# A Minibinder for a Bacterial DUF2853 Protein

## The target and its site

The target was a bacterial protein containing a DUF2853 domain, and its partner was a helical minibinder of 67 residues. Every structure and every effect described here was computed rather than measured.

Target sequence: MGKRDELIAQYADDLKNKCGMTPDMDLLTKVTIGCGPAIYNADASTVAGSQPAELETVKENFLIKKLGLKDGPELMDAIHSVIETYGKSERNKYRAVVYYMLTKHFGKESVYN

Starting binder sequence: SMTEEEFEAAAEFLQDINKDTPPGRILMRNFARMSRAEQEKILRKVVRDFPDYMEEFERRYGIKIPQ

The predicted pose of the binder on its target:
Amino acid sequence: MGKRDELIAQYADDLKNKCGMTPDMDLLTKVTIGCGPAIYNADASTVAGSQPAELETVKENFLIKKLGLKDGPELMDAIHSVIETYGKSERNKYRAVVYYMLTKHFGKESVYN
Amino acid sequence: SMTEEEFEAAAEFLQDINKDTPPGRILMRNFARMSRAEQEKILRKVVRDFPDYMEEFERRYGIKIPQ
Repeated sequence: MGKRDELIAQYADDLKNKCGMTPDMDLLTKVTIGCGPAIYNADASTVAGSQPAELETVKENFLIKKLGLKDGPELMDAIHSVIETYGKSERNKYRAVVYYMLTKHFGKESVYN
Repeated sequence: SMTEEEFEAAAEFLQDINKDTPPGRILMRNFARMSRAEQEKILRKVVRDFPDYMEEFERRYGIKIPQ
């Protein structure tokens, strides 16, 4: 079992036990692959929810560039909602989990087809 | 462990595939501060978990990274 499979198992556990979602393992795997080698470094693989620059990066790099969404207040509203859901029980939030939840929120699973 | 030629090629390749995103740039900043042993661990994980990168690396450099 490679390190990526171990990380995906951790992400699935967070989705289920911290975010209250039943993980779609196919989508989660694709989201994790899309994050690339950054998943192997703690700083690069997490989102600091209390730092506005980190959240702006999620909006610009992921929601707008990757998911193709138009900029608007709903983008940051969704990011804050996802961070709040995850942060009830976790200080460090995995980027792949945040991206998975945002993909579901906006119905953009087809980007990973 | 990797030879110096293997390491230099693999590190250049890792930089190239990560330069265009903020998370990739964070990885590369932290990579530069790691010990050689930790750097080699990262490079091996990339080739194990991302075979398309391994194929492209071998094509570009003519080198196979040990597992």

The site centered on a mostly helical stretch of the target, where I33, G36, P37, A38, I39 and Y40 formed a largely nonpolar surface, followed by N41, D43 and A44. Target residues G2, K3 and R4 bordered one part of the site, and T57, N61 and R95 another.

In the starting design, binder residues L14, I17, N18, L27, V46 and Y53 gathered around target P37. The binder's second helix ran past target N41, D43 and A44, while its third helix and the following loop met target Y40 and its surroundings. Each round applied mutations to the working design, meaning the best design found up to that point.

## Round 1: N18V/R48Y

The N18V/R48Y variant was predicted to engage the target less strongly than the starting design did, and was set aside. Binder N18, in helix 1, had rested against target P37, while R48, in helix 3, had only grazed target G2 and K3. The variant could not be placed reliably on the target. Valine's branched side chain is a poor helix former, but the loss could not be assigned to either mutation.

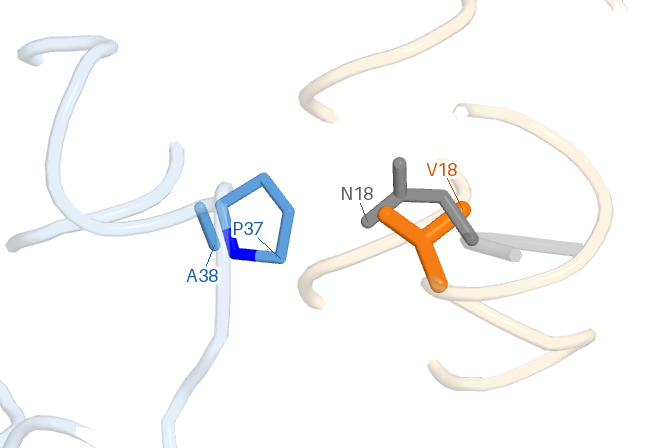
Binder mutation N18V beside target P37 and A38, with the old side chain in gray, the new one in orange and the target's residues in blue. The close-ups each come from a single predicted structure, whose polar contacts are dashed; a bond that most other predictions lack is treated as absent in the text.

## Round 2: Y53W

The model suggested that Y53W left affinity lower than before, so tyrosine stayed. Binder Y53, in helix 4, had lain against target P37, and no dependable arrangement emerged for the tryptophan. Aromatic rings often pair well with proline, but the larger indole may have been too bulky here.

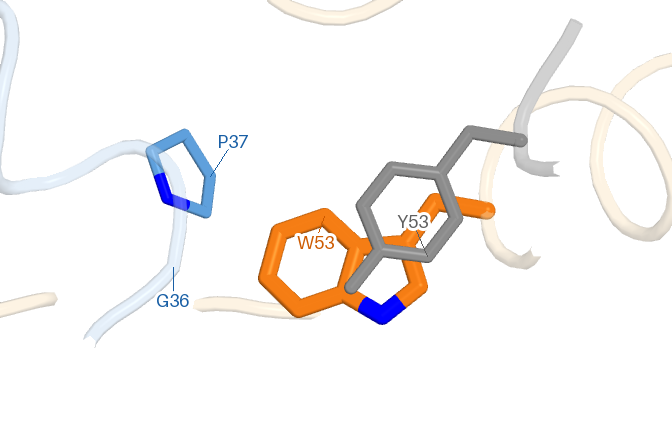
Binder mutation Y53W with target G36 and P37.

## Round 3: I26N/R48Q

With I26N/R48Q in place, the binder was expected to hold the target more loosely, and the pair was dropped. Binder I26, in helix 2, had covered target D43 and A44, whereas R48 had been marginal. The variant's position was uncertain. Losing nonpolar surface against the methyl group of target A44 was a plausible cost, although the pairing prevented a firm attribution.

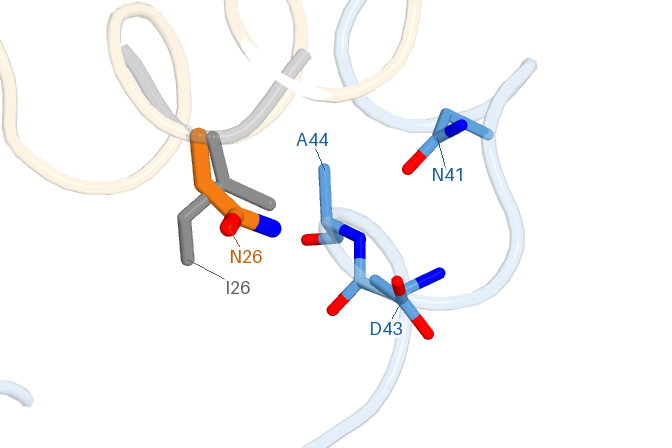
Binder mutation I26N, laid onto the earlier design's pose, with target N41, D43 and A44.

## Round 4: N18H/D49S

The N18H/D49S variant engaged the target less strongly in the prediction than the working design did, and was not kept. Binder D49, in helix 3, had hydrogen-bonded to target Y40 and to the backbone of target R4, and its own backbone had also bonded to R4. Serine, shorter and uncharged, might not sustain that network. However, binder N18 beside target P37 changed too, and the new contacts could not be determined.

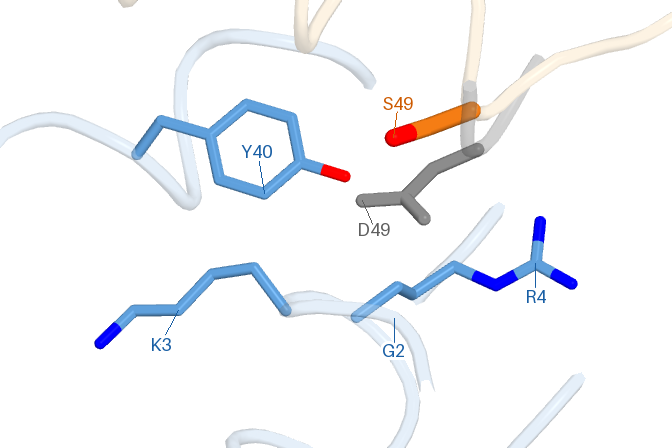
Binder mutation D49S, superimposed on the earlier design's pose, with target G2, K3, R4 and Y40.

## Round 5: P22I/I26R

Modelled affinity fell with P22I/I26R, leaving the working design unchanged. In binder helix 2, P22 had sat against target T57 and N61, and I26 against target D43 and A44. An arginine might in principle pair with D43, but no trustworthy complex emerged to support such a salt bridge. Either the lost proline rigidity or the lost nonpolar contact could have mattered.

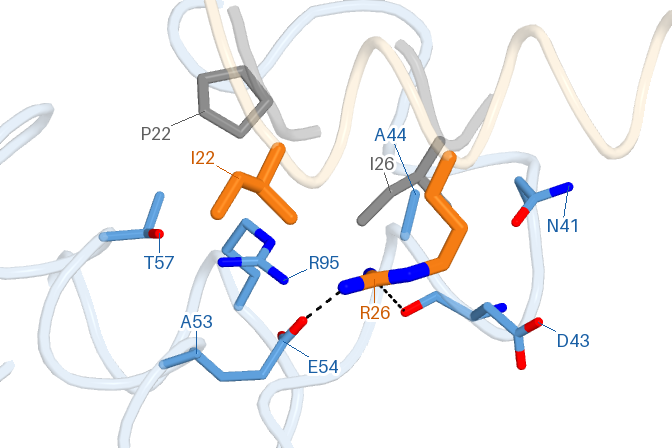
Binder mutations P22I/I26R with target residues including D43, A44, T57 and R95.

## Round 6: N18W/R48W

Once it carried N18W/R48W, the binder was predicted to bind more loosely, and both mutations were discarded. Large indoles replaced binder N18, next to target P37, and R48, near target G2 and K3. The binding geometry became uncertain, so the cause remained open, but the added aromatic surface brought no net benefit.

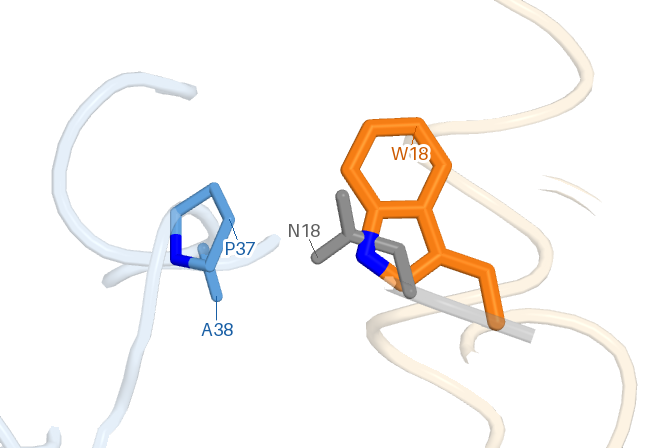
Binder mutation N18W near target P37 and A38.

## Round 7: I42T/D49I

The I42T/D49I variant was computed to engage the target less strongly than the working design, which was retained. Binder I42, in helix 3, had made no persistent target contact, though it may have supported the fold. Isoleucine at position 49 could not supply aspartate's side-chain hydrogen bonds to target R4 and Y40. Either change might have been responsible, and the variant had no reliable placement.

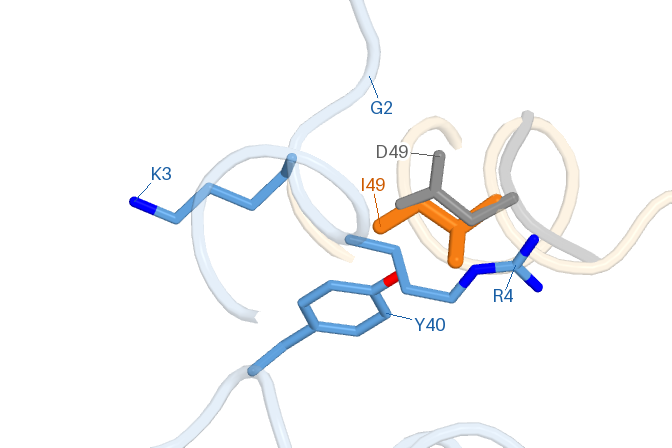
Binder mutation D49I, laid onto the earlier design's pose, with target G2, K3, R4 and Y40.

## Round 8: N30Y/K45F

The model indicated that N30Y/K45F lowered affinity, and the pair went no further. Binder N30, in helix 2, had hydrogen-bonded to target N41 and D43, while K45, in helix 3, had leaned on target K3 and Y40. Tyrosine was unlikely to reproduce the geometry of the small amide. With the new contacts unresolved, however, the phenylalanine could equally have contributed.

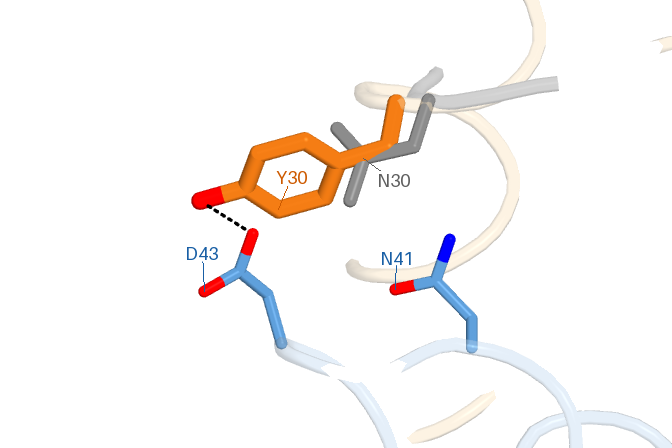
Binder mutation N30Y with target N41 and D43.

## Round 9: D49M

With D49M alone, the binder was expected to bind more loosely, so aspartate remained. The methionine variant could not be positioned with confidence, and its side chain lacked the carboxylate that had bonded to target R4 and Y40. This round isolated the position. Loss of those hydrogen bonds was the likely cause, consistent with the earlier serine and isoleucine variants.

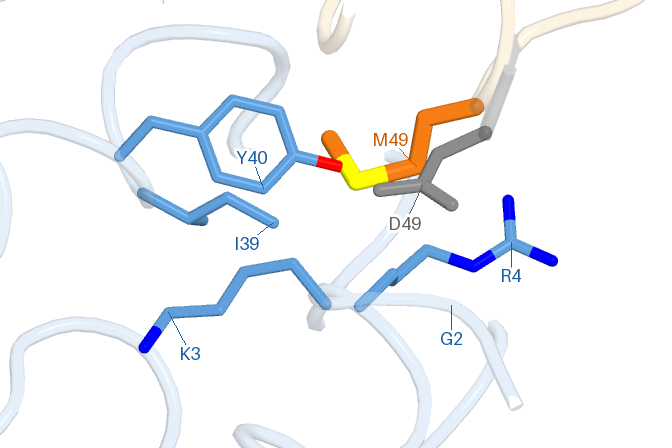
Binder mutation D49M, superimposed on the earlier design's pose, with target G2, K3, R4, I39 and Y40.

## Round 10: N18L

The N18L variant was predicted to engage the target less strongly than the working design, which was still the starting sequence. Leucine might have seemed a natural partner for target P37, yet it gave no well-defined complex and was rejected. Together with the valine, histidine and tryptophan variants, this suggested that a small polar amide suited binder position 18, although its contact with P37 did not explain why.

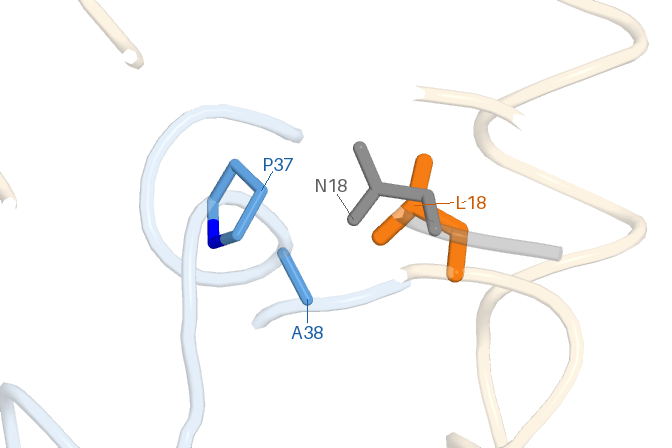
Binder mutation N18L beside target P37 and A38.

## Round 11: K45N/D52E

The model suggested that K45N/D52E left affinity far higher than before, and this variant became the working design. Binder N45 lay against target K3 and Y40, as the lysine had. In helix 4, D52 had lacked a lasting contact, whereas E52 just reached target I33. Elsewhere, binder R48 settled against target G2.

Removing a positive charge beside target K3 may have relieved repulsion, although the earlier pair containing K45F had also removed it without a net gain. Glutamate, a better helix former than aspartate, may have steadied helix 4. The modest contact changes did not explain so large an effect, and neither mutation could be credited alone.

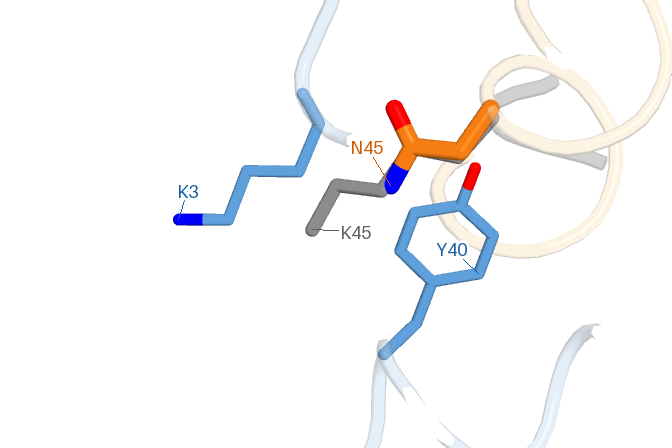
Binder mutation K45N with target K3 and Y40.

## Round 12: P22L

Once P22L was added, the binder was predicted to bind more loosely than the new working design, and proline was kept. Leucine still met target T57 and N61, but binder F50, in the loop after helix 3, lost its contact with target I33. Proline may have fixed the start of helix 2 and thereby the seating of the whole binder, a reading compatible with the earlier pair containing P22I.

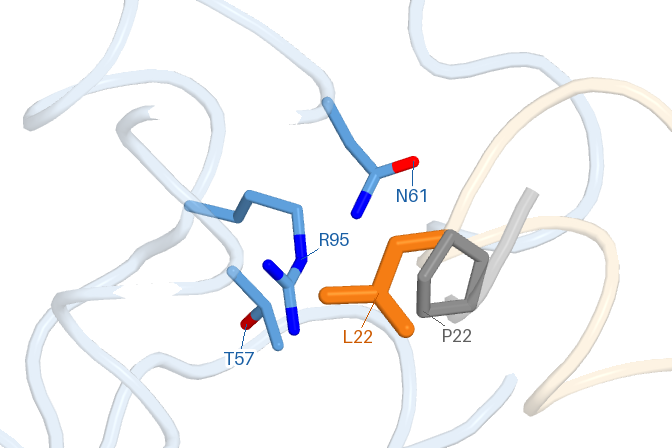
Binder mutation P22L with target T57, N61 and R95.

## Round 13: E52P/Y53W

The E52P/Y53W variant engaged the target far less strongly in the model than the working design did, and was abandoned. Binder P52 lost glutamate's light touch on target I33, while W53 covered target G36 and P37, as Y53 did in the working design. So small a contact change hardly accounted for the drop. Proline may have disturbed helix 4, compounding a tryptophan that had already been unfavorable alone.

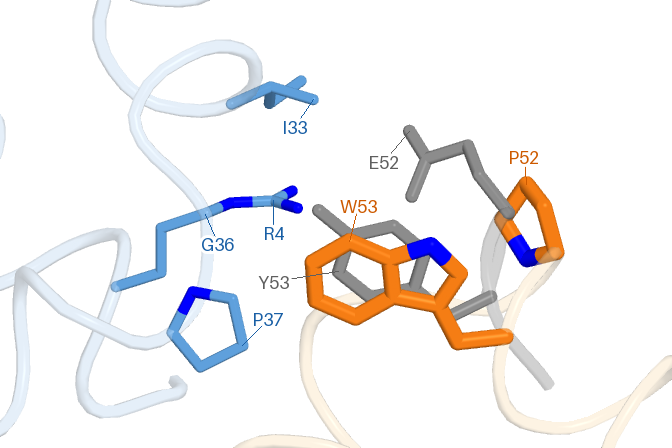
Binder mutations E52P/Y53W with target R4, I33, G36 and P37.

## Round 14: L14K

Computed affinity was far lower with L14K, which was not carried forward. Binder L14, in helix 1, had formed part of the nonpolar enclosure around target P37, and the lysine variant had no credible placement. A charged amine is costly to withdraw from water, and the proline ring offered no opposite charge, which probably explained the loss.

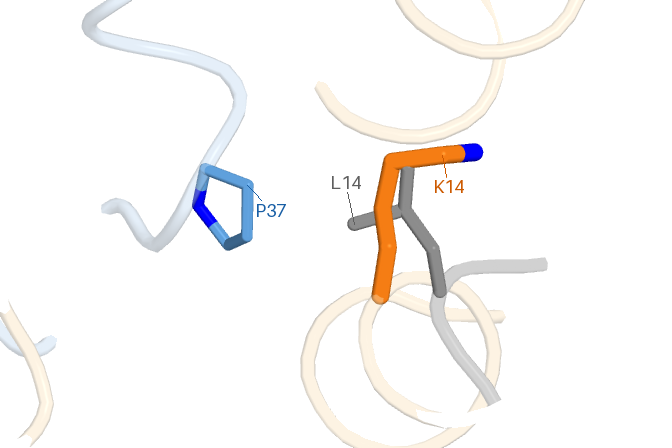
Binder mutation L14K beside target P37.

## Round 15: Y53I

With Y53I in place, the binder was predicted to bind more tightly, and the mutation joined K45N/D52E in the working design. Binder Y53 had contacted target G36 and P37, whereas I53 met only P37. The gain therefore came without a wider footprint. Given the unfavorable tryptophan variants, a compact aliphatic side chain seemed to fit beside the proline better than a large ring did.

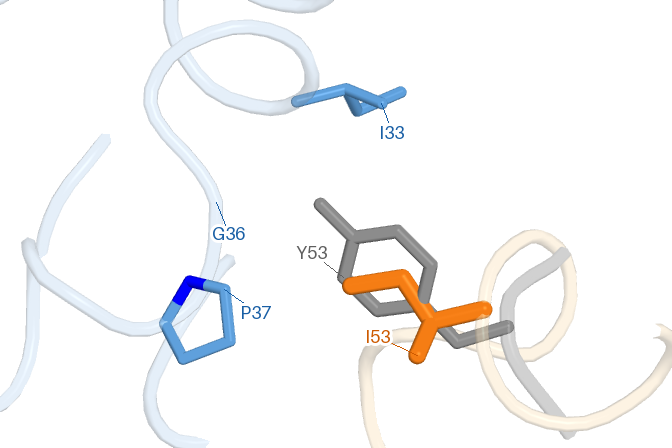
Binder mutation Y53I with target I33, G36 and P37.

## Round 16: R48E

The R48E variant was expected to engage the target about as strongly as the working design did, so arginine stayed. Binder R48 had rested on target G2, while glutamate made no sustained contact. Tolerance of a charge reversal implied that this position contributed little. It also hinted that the earlier losses involving R48 arose from the accompanying mutations, though those rounds used other substitutions and another background.

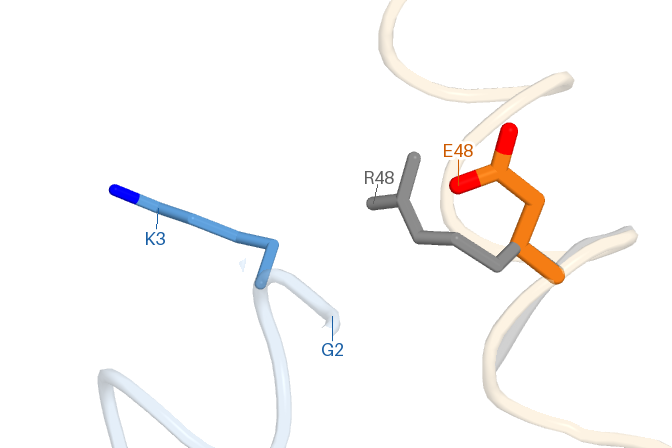
Binder mutation R48E near target G2 and K3.

## Round 17: L27I

The model suggested that L27I left affinity far lower than before, and leucine was retained. Binder L27, in helix 2, had nestled among target P37, A38 and N41, but its isomer yielded no dependable complex. The two side chains share a size and differ in where they branch. Branching next to the backbone may have spoiled a close fit or strained the helix.

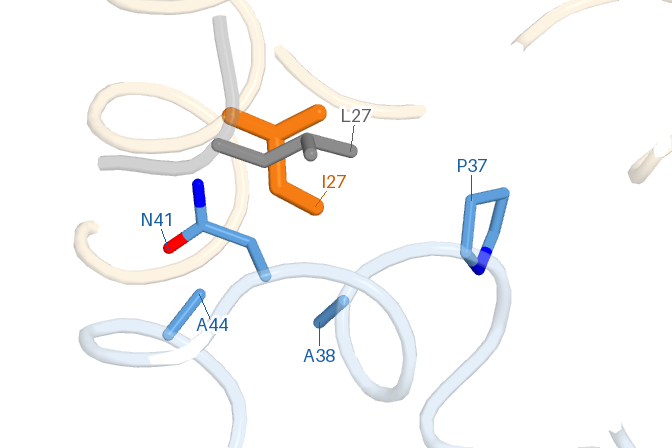
Binder mutation L27I with target P37, A38, N41 and A44.

## Round 18: I17V

Once it carried I17V, the binder was predicted to bind much as before, and the working design stood. Binder I17, in helix 1, by then only brushed target P37, and the shorter valine had no regular contact. That peripheral touch appeared to be dispensable.

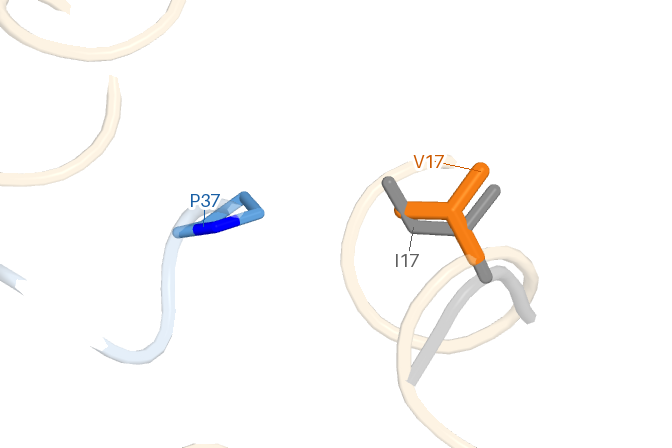
Binder mutation I17V near target P37.

## The resulting design

The best design overall carried K45N/D52E/Y53I. It was predicted to bind far more strongly than the starting design, and its interface was modelled with confidence.

Final binder sequence: SMTEEEFEAAAEFLQDINKDTPPGRILMRNFARMSRAEQEKILRNVVRDFPEIMEEFERRYGIKIPQ

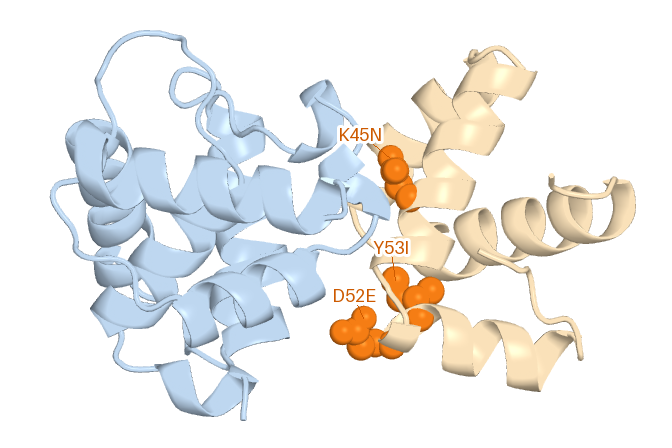
The whole final complex, with the target in pale blue, the binder in pale orange and the side chains that differ from the start as orange spheres.

## What this target wants from a binder

The predictions favored a closely fitted nonpolar enclosure around target P37, built from binder L14, L27, V46 and I53. Shape appeared to matter alongside hydrophobicity: leucine was preferred to isoleucine at position 27, and isoleucine to tyrosine or tryptophan at 53. Binder F50 extended the nonpolar contact across target I33, G36, I39 and Y40, although neither it nor V46 was varied.

Around that center, the favored designs kept binder D49 for hydrogen bonds to target R4 and Y40, together with asparagine at 18 and proline at 22. They also kept binder N30, bonded to target N41 and D43, and I26, against target D43 and A44, though these were tested only in paired mutations. Binder N45 and E52 were strongly favored as a pair, while positions 17 and 48 each tolerated the single substitution tried.

The predictions argued against a charge at binder position 14, branching near the backbone at 27, loss of the carboxylate at 49, and added bulk at 53, especially alongside a proline at 52.